Researcher: The target is small nuclear ribonucleoprotein G from green plants: MSRSGQPPDLKKYMDKKLQIKLNANRLVVGTLRGFDQFMNLVVDNTVEVNGNEKTDIGMVVIRGNSVVTVEALEPVGRMQ

The starting design is an 83-residue minibinder: SLSDLPPEAYEAFMERAAKRAVGRLKALHERLREKYEKDGIDIRMRVDPGMVIFSVYAREDQGKKEEARRELMEGAAEILRQQ

Predicted structure:
């Protein structure tokens, strides 16, 4: 998934477990529950990974300007 | 026009917009905390760099916990759509 050029289409990632890299090398993993055109995200069942430490942080609203990459950790369906 | 602003002025504008969104999330949190308090549901909010974190705890009633989580999620998503 690329952040350069155009915003990604997040519809196929709804309700999927994602790995989301944020500014300052922060990393969160959770399930996508909502998004908008600016890549602001609602993520549930979220774990923040900091080195060897993993912290359950629950439900988060991530500002789009903090998102560096979004990667699906489970298969996403091919649209027909 | 935002495109004509020096970098510092643009950053200040974006920071004010982010502050307004956080304010709306705080209002949502307060409303839902009060609504669900008697059901034994504890809703907490923390603002971190780049994200707002909500934690929902239930003493016993997992059905009410899931109801509160859903309403919180839908409210946060609506706030995003209004941005």
């Amino acid at each position: 998934m690329s952040r350069s050029g155009q915003p990604p289409d997040l519809k196929k990632y709804m309700d999927k477990k994602l790995q989301i890299k944020l500014n300052a090398n922060r990393l969160v993993v959770g399930t996508l529950r909502g998004f908008d055109q600016f890549m602001n995200l609602v993520v549930d069942n979220t774990v923040e990974v900091n080195g060897n430490e993993k912290t359950d942080i629950g439900m988060v609203v991530i500002r789009g300007n903090s998102v560096v990459t979004v990667e699906a950790l489970e298969p996403v369906g091919r649209m027909q | 026009s935002l495109s004509d602003l020096p970098p510092e002025a643009y950053e200040a504008f974006m920071e004010r917009a982010a502050k307004r969104a956080v304010g709306r999330l705080k209002a949502l949190h307060e409303r839902l905390r009060e609504k669900y308090e008697k059901d034994g549901i504890d809703i907490r909010m923390r603002v971190d760099p780049g994200m707002v974190i909500f934690s929902v705890y239930a003493r016993e009633d997992q059905g009410k916990k899931e109801e509160a989580r859903r309403e919180l999620m839908e409210g946060a998503a609506e706030i995003l759509r209004q941005q």

How does it sit?

Modeller: All the structures and binding outcomes discussed here come from computational prediction, not measurement. The binder's second strand pairs with a target strand: its V52 and F54, with G50 in the preceding loop, form backbone hydrogen bonds to target V61, M59 and R63, respectively. Its second helix lies across the target's sheet around M59 and V42. Salt bridges join binder D48 to target R26 and binder R69 to target D44.

Researcher: Take A to G at position 18 with M to I at position 51. In the binder's first helix, A18 grazes target R63, while M51, on the pairing strand, rests against target L22, I57 and I62.

Modeller: The pair is predicted to be neutral, so the starting design remains the parent sequence. G18 still grazes target R63, and I51 contacts target V60 and I62. One hydrophobic side chain seems able to stand in for another.

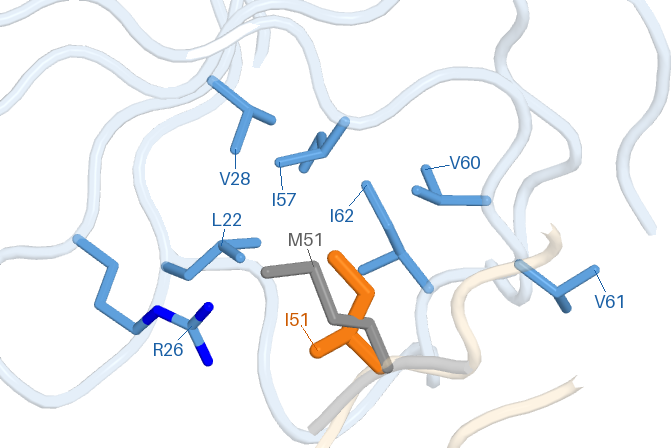
M to I at position 51 near target L22, I57, V60 and I62, with the old side chain gray, the new one orange and target residues blue. Only one of the repeated predictions is pictured each time, with dashes for its possible hydrogen bonds; only those that persist from model to model count as bonds in the text.

Researcher: What about M to H at position 51 with L to F at position 80? M51 has those same contacts, and L80, in the second helix, nestles among target D36, N40, L41, V42 and V61.

Modeller: Predicted binding is far weaker. Neither new residue can be placed reliably, so contacts offer no explanation. Polar histidine may suit its hydrophobic surroundings poorly, but this variant cannot separate the substitutions.

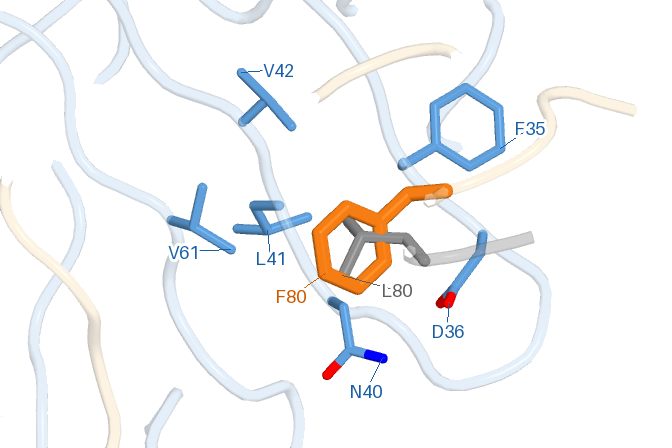
L to F at position 80, with target D36, N40, L41 and V42.

Researcher: And M to L at position 73 alone? This second-helix methionine touches target R33 and M59.

Modeller: That variant is a better predicted binder and becomes the parent sequence. L73 keeps both contacts and adds target D44. A shorter, less flexible side chain that favors a helix may settle more easily against the sheet.

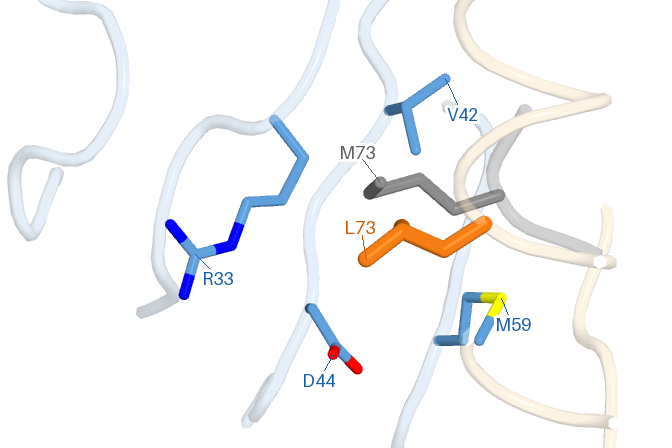
M to L at position 73, with target R33, D44 and M59.

Researcher: On the pairing strand, consider I to Y at position 53 and F to K at position 54. I53 touches target V60, and F54 shares a backbone hydrogen bond with target M59.

Modeller: Together they are predicted to diminish binding sharply. Y53 contacts target I57 and V60 and hydrogen-bonds to target R26, while binder P49 loses its backbone bond to that arginine. K54 preserves the strand pairing. The cost may come from tyrosine's bulk or from lysine's charge beside a hydrophobic surface.

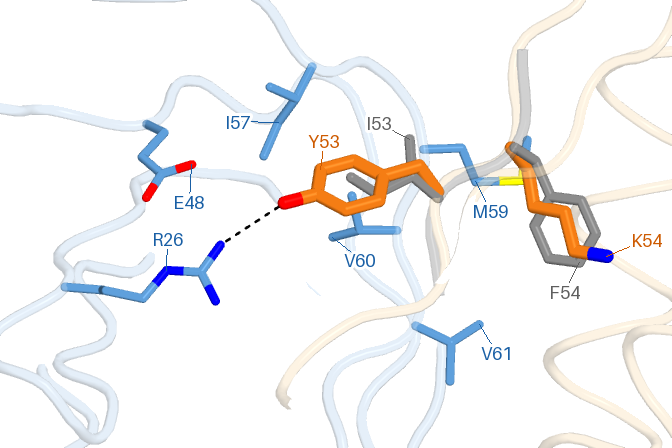
I to Y at position 53 and F to K at position 54, with target R26, I57, M59 and V60.

Researcher: How does P to S at position 6 fare? That loop proline has no lasting contact with the target.

Modeller: Predicted binding is about the same, and the proline stays. Serine makes no steady contact either, which probably explains the tolerance. Elsewhere, binder A18 gains contact with target R63, and binder A17 leaves target F38.

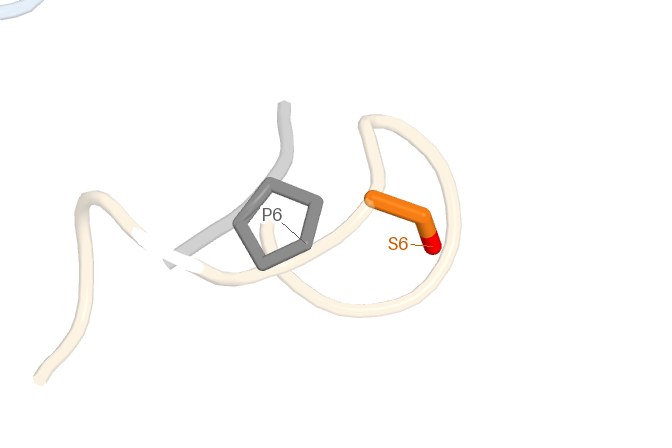
P to S at position 6, with the old binder overlaid on the new pose and no target residue near enough to draw.

Researcher: What happens with L to R at position 72? The leucine, in the second helix, leans on target M59.

Modeller: This is a much poorer predicted binder. The arginine's placement is too uncertain to describe, but a charged group is plausibly a bad replacement for a nonpolar one against methionine.

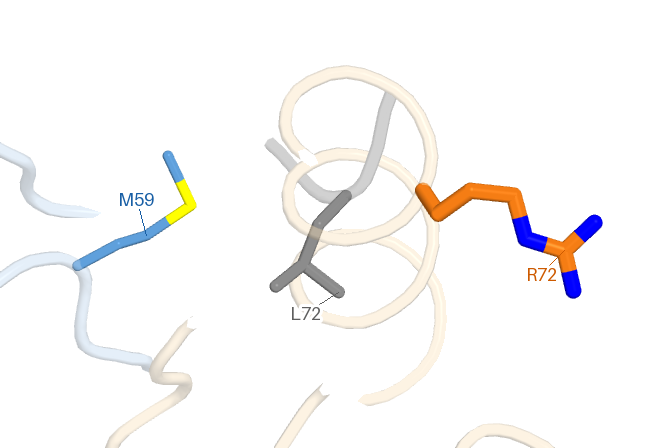
L to R at position 72, beside target M59.

Researcher: Consider E to R at position 37 with V to S at position 52. E37, in the first helix, has no regular target partner, and V52 pairs through its backbone with target V61.

Modeller: The combination is predicted to be neutral and is not kept. R37 remains unengaged, and S52 keeps the hydrogen bond, presumably because that bond needs only main-chain atoms. Binder D48 picks up its salt bridge to target R26, and binder M51 reaches target L22, without net benefit.

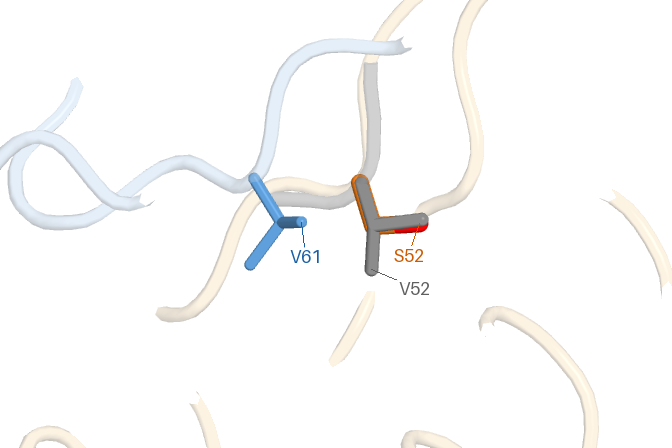
V to S at position 52, beside target V61.

Researcher: What of A to L at position 18 with L to F at position 80? A18 only brushes target R63, while L80 here contacts target F35, D36, N40, L41 and V42.

Modeller: Predicted binding hardly changes, so the parent sequence stands. L18 rests on target R63, and F80 meets target D36, N40, V42 and V61. Binder Q83 also trades contact with target F38 for a hydrogen bond to target D36. Phenylalanine appears to fit, which casts suspicion on the histidine it accompanied earlier.

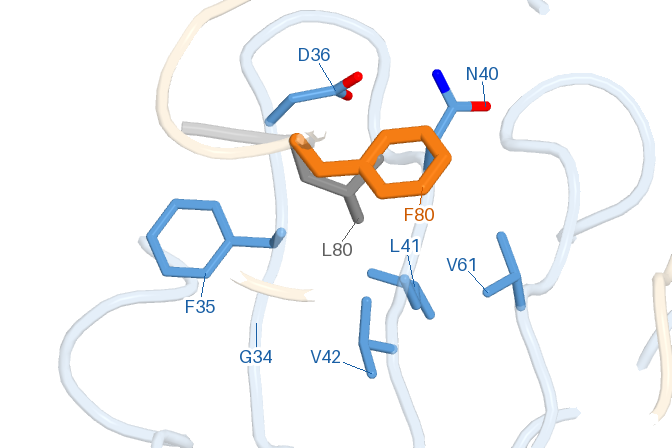
L to F at position 80, with target D36, N40, V42 and V61.

Researcher: And R to M at position 69? This second-helix arginine forms the salt bridge with target D44 and also touches target M59.

Modeller: The substitution is predicted to be strongly deleterious. M69 holds no steady target contact, and binder Q83 loses target F38. Methionine is long but uncharged, so the missing salt bridge is the likely cause.

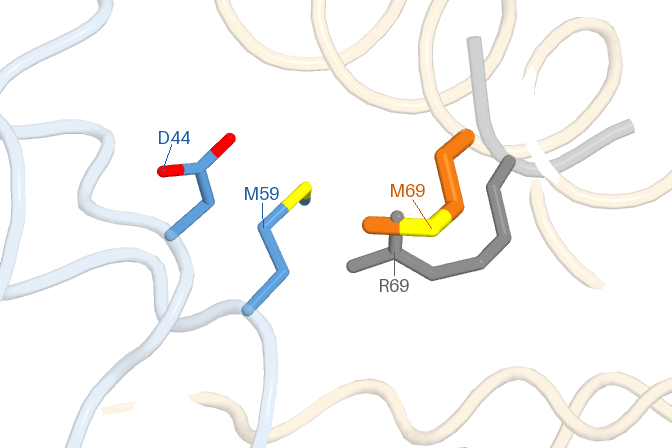
R to M at position 69, with target D44 and M59.

Researcher: Take Y to D at position 10 with L to F at position 72. Y10, in the first helix, has no persistent target contact, and L72 lies against target M59.

Modeller: The variant is a comparable predicted binder, and neither substitution is retained. D10 stays off the target, while F72 still covers target M59. Set beside the arginine result, this suggests that nonpolar character matters more than exact shape at position 72.

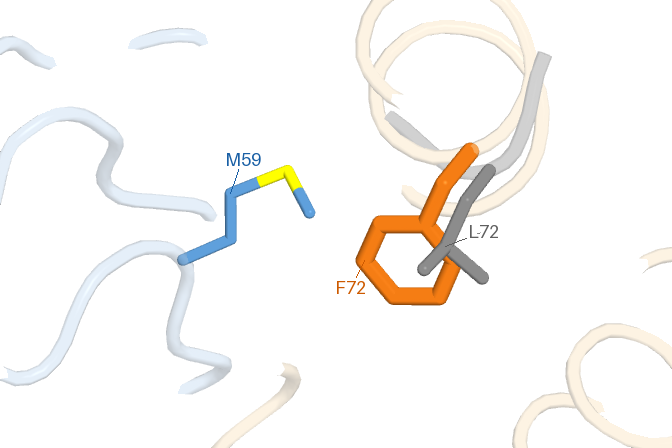
L to F at position 72, beside target M59.

Researcher: Suppose L to F at position 72 comes with G to Y at position 50 instead. L72 touches target M59, and G50 makes a backbone bond to target R63.

Modeller: Predicted binding stays level, leaving the parent sequence in place. Both interactions survive, and Y50 adds contacts with target N23, R26 and S66. However, binder E15 loses a salt bridge to target R63, and binder P49 its bond to target R26. Gains and losses may cancel.

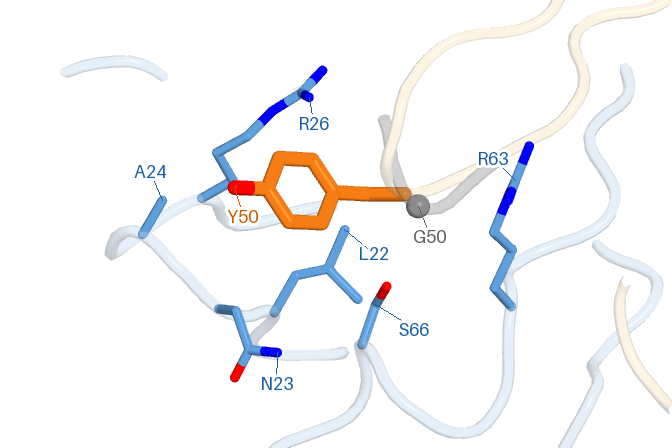
G to Y at position 50, with target N23, R26, R63 and S66.

Researcher: What about R to G at position 69 with A to G at position 77? R69 engages target D44 and M59, and A77, further along the helix, skims target R33, G34 and V42.

Modeller: These are predicted to diminish binding greatly. G69 has no stable contact and G77 only skims target V42, although binder D48 gains its bridge to target R26. Losing the arginine again seems costly, and two glycines may also loosen the helix.

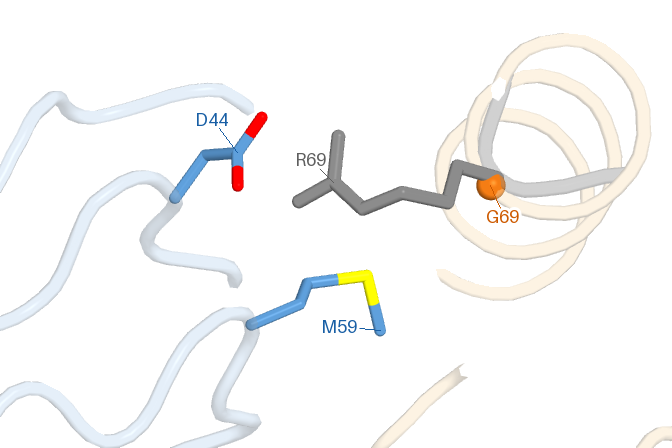
R to G at position 69, with target D44 and M59.

Researcher: How about S to Q at position 55 with L to A at position 73? S55, on the pairing strand, has no consistent target contact, while L73 touches target R33, D44 and M59.

Modeller: Predicted binding is stronger, and both enter the parent sequence. Q55 reaches target I57, and A73 keeps only target R33. Binder A17 loses target F38, and binder Q83 loses target D36 and Q37, so contacts alone explain the gain poorly. Glutamine's reach may help, or position 73 may favor a compact helix former, but neither substitution is isolated.

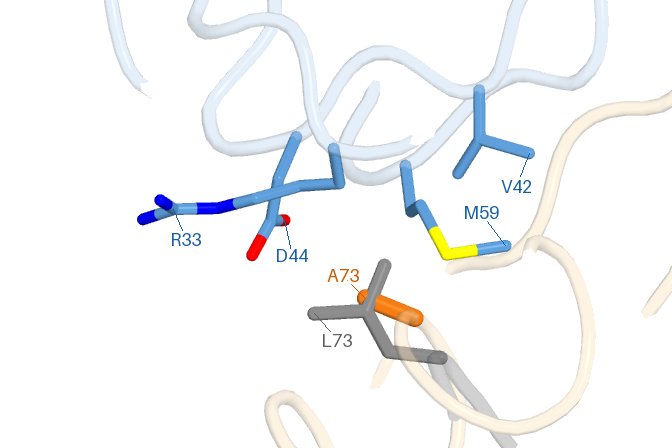
L to A at position 73, with target R33, D44 and M59.

Researcher: Consider A to L at position 21 with A to V at position 77. A21, in the first helix, makes no steady target contact, and A77 just reaches target R33, G34 and V42.

Modeller: The pair is predicted to boost binding and is carried forward. L21 meets target N40, and V77 sits firmly against the three residues that alanine only brushed. Binder Q83 regains target D36 and Q37, and binder M51 regains target L22, though binder A73 leaves target R33. Larger nonpolar side chains probably fill gaps, with either or both responsible.

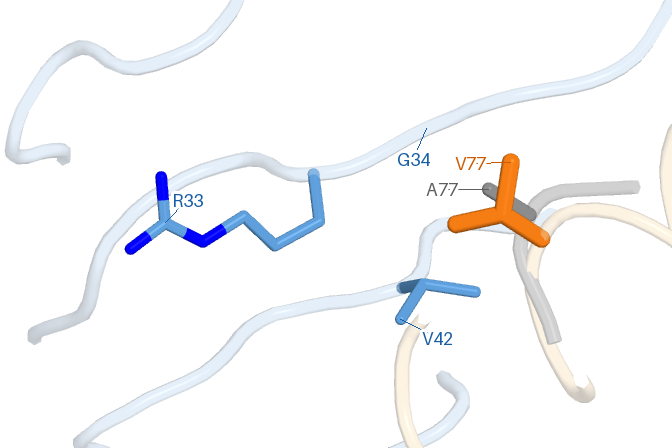
A to V at position 77, with target R33, G34 and V42.

Researcher: And D to F at position 48 with A to P at position 76? D48, on the first strand, pairs with target R26, and A76, in the second helix, touches target V42 and M59.

Modeller: That gives a poorer predicted binder. F48 loses the salt bridge and finds no replacement, and binder M51 slips off target L22. P76 keeps alanine's contacts and adds target V61, but proline lacks the amide hydrogen used in helical bonding. The lost charge or a strained helix could account for the decline.

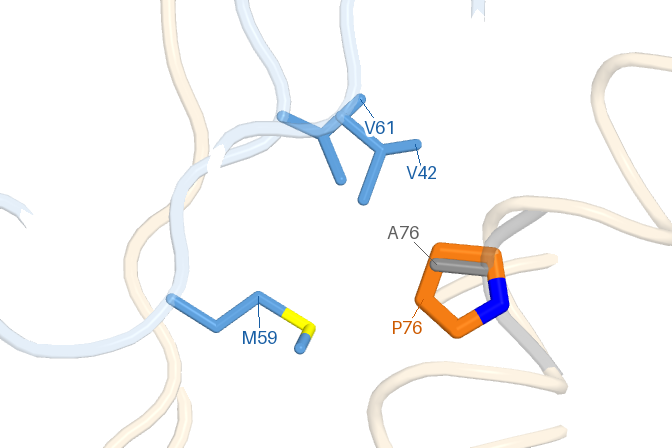
A to P at position 76, with target V42, M59 and V61.

Researcher: What follows from M to L at position 14 with L to K at position 80? M14, in the first helix, rests on target F38, and L80 on target F35, D36, N40, L41 and V42.

Modeller: Predicted binding is much weaker. L14 loses steady contact, while K80 keeps all of leucine's partners except target F35 and hydrogen-bonds to the backbone of target N40. Binder L21 and Q83 lose contacts too. Partly burying a charge where leucine and phenylalanine fit may cost more than that bond repays, though position 14 could contribute.

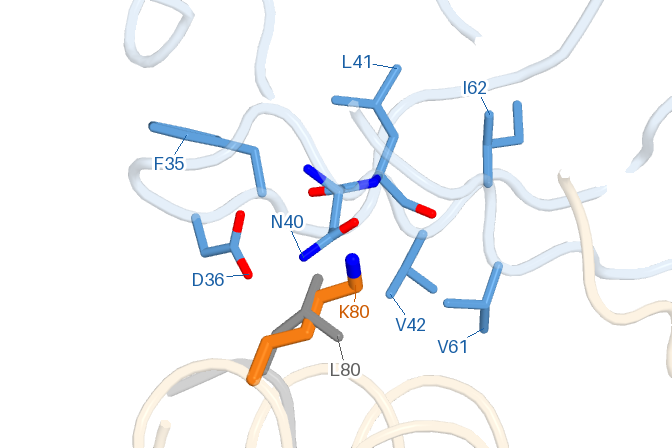
L to K at position 80, with target F35, D36, N40, L41 and V42.

Researcher: Which design comes out best overall?

Modeller: It carries A to L at position 21, S to Q at position 55, M to A at position 73 and A to V at position 77. It is a far better predicted binder than the start, with a confidently modelled interface. Its sequence is: SLSDLPPEAYEAFMERAAKRLVGRLKALHERLREKYEKDGIDIRMRVDPGMVIFQVYAREDQGKKEEARRELAEGAVEILRQQ

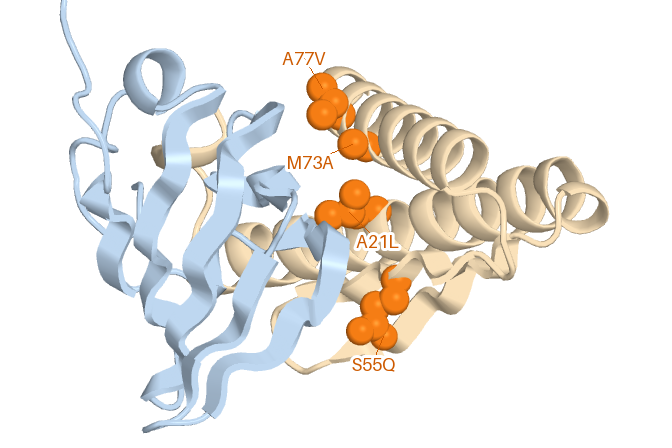
The whole final complex, with the target pale blue, the binder pale orange and side chains that differ from the start as orange spheres.

Researcher: So what does this target want from a binder?

Modeller: The predictions favor backbone pairing from binder positions 50, 52 and 54 to target R63, V61 and M59, supported by hydrophobic side chains at binder positions 51, 53 and 54. In the second helix, they favor arginine at 69 opposite target D44, and leucine or phenylalanine at 72 and 80, over target M59 and the patch around target V42. Binder A73 with Q55, and V77 with L21, are favored as pairs. The binder's first helix adds cover for target F38 through F13 and M14.

The clearest things to avoid, on these predictions, are removing binder R69 and putting arginine at position 72. Variants with binder H51, Y53 plus K54, F48 plus P76, or L14 plus K80 are also disfavored, though each involves two substitutions. Extra contacts alone are not enough: the favored designs keep the salt bridges and present nonpolar side chains to the target's hydrophobic sheet.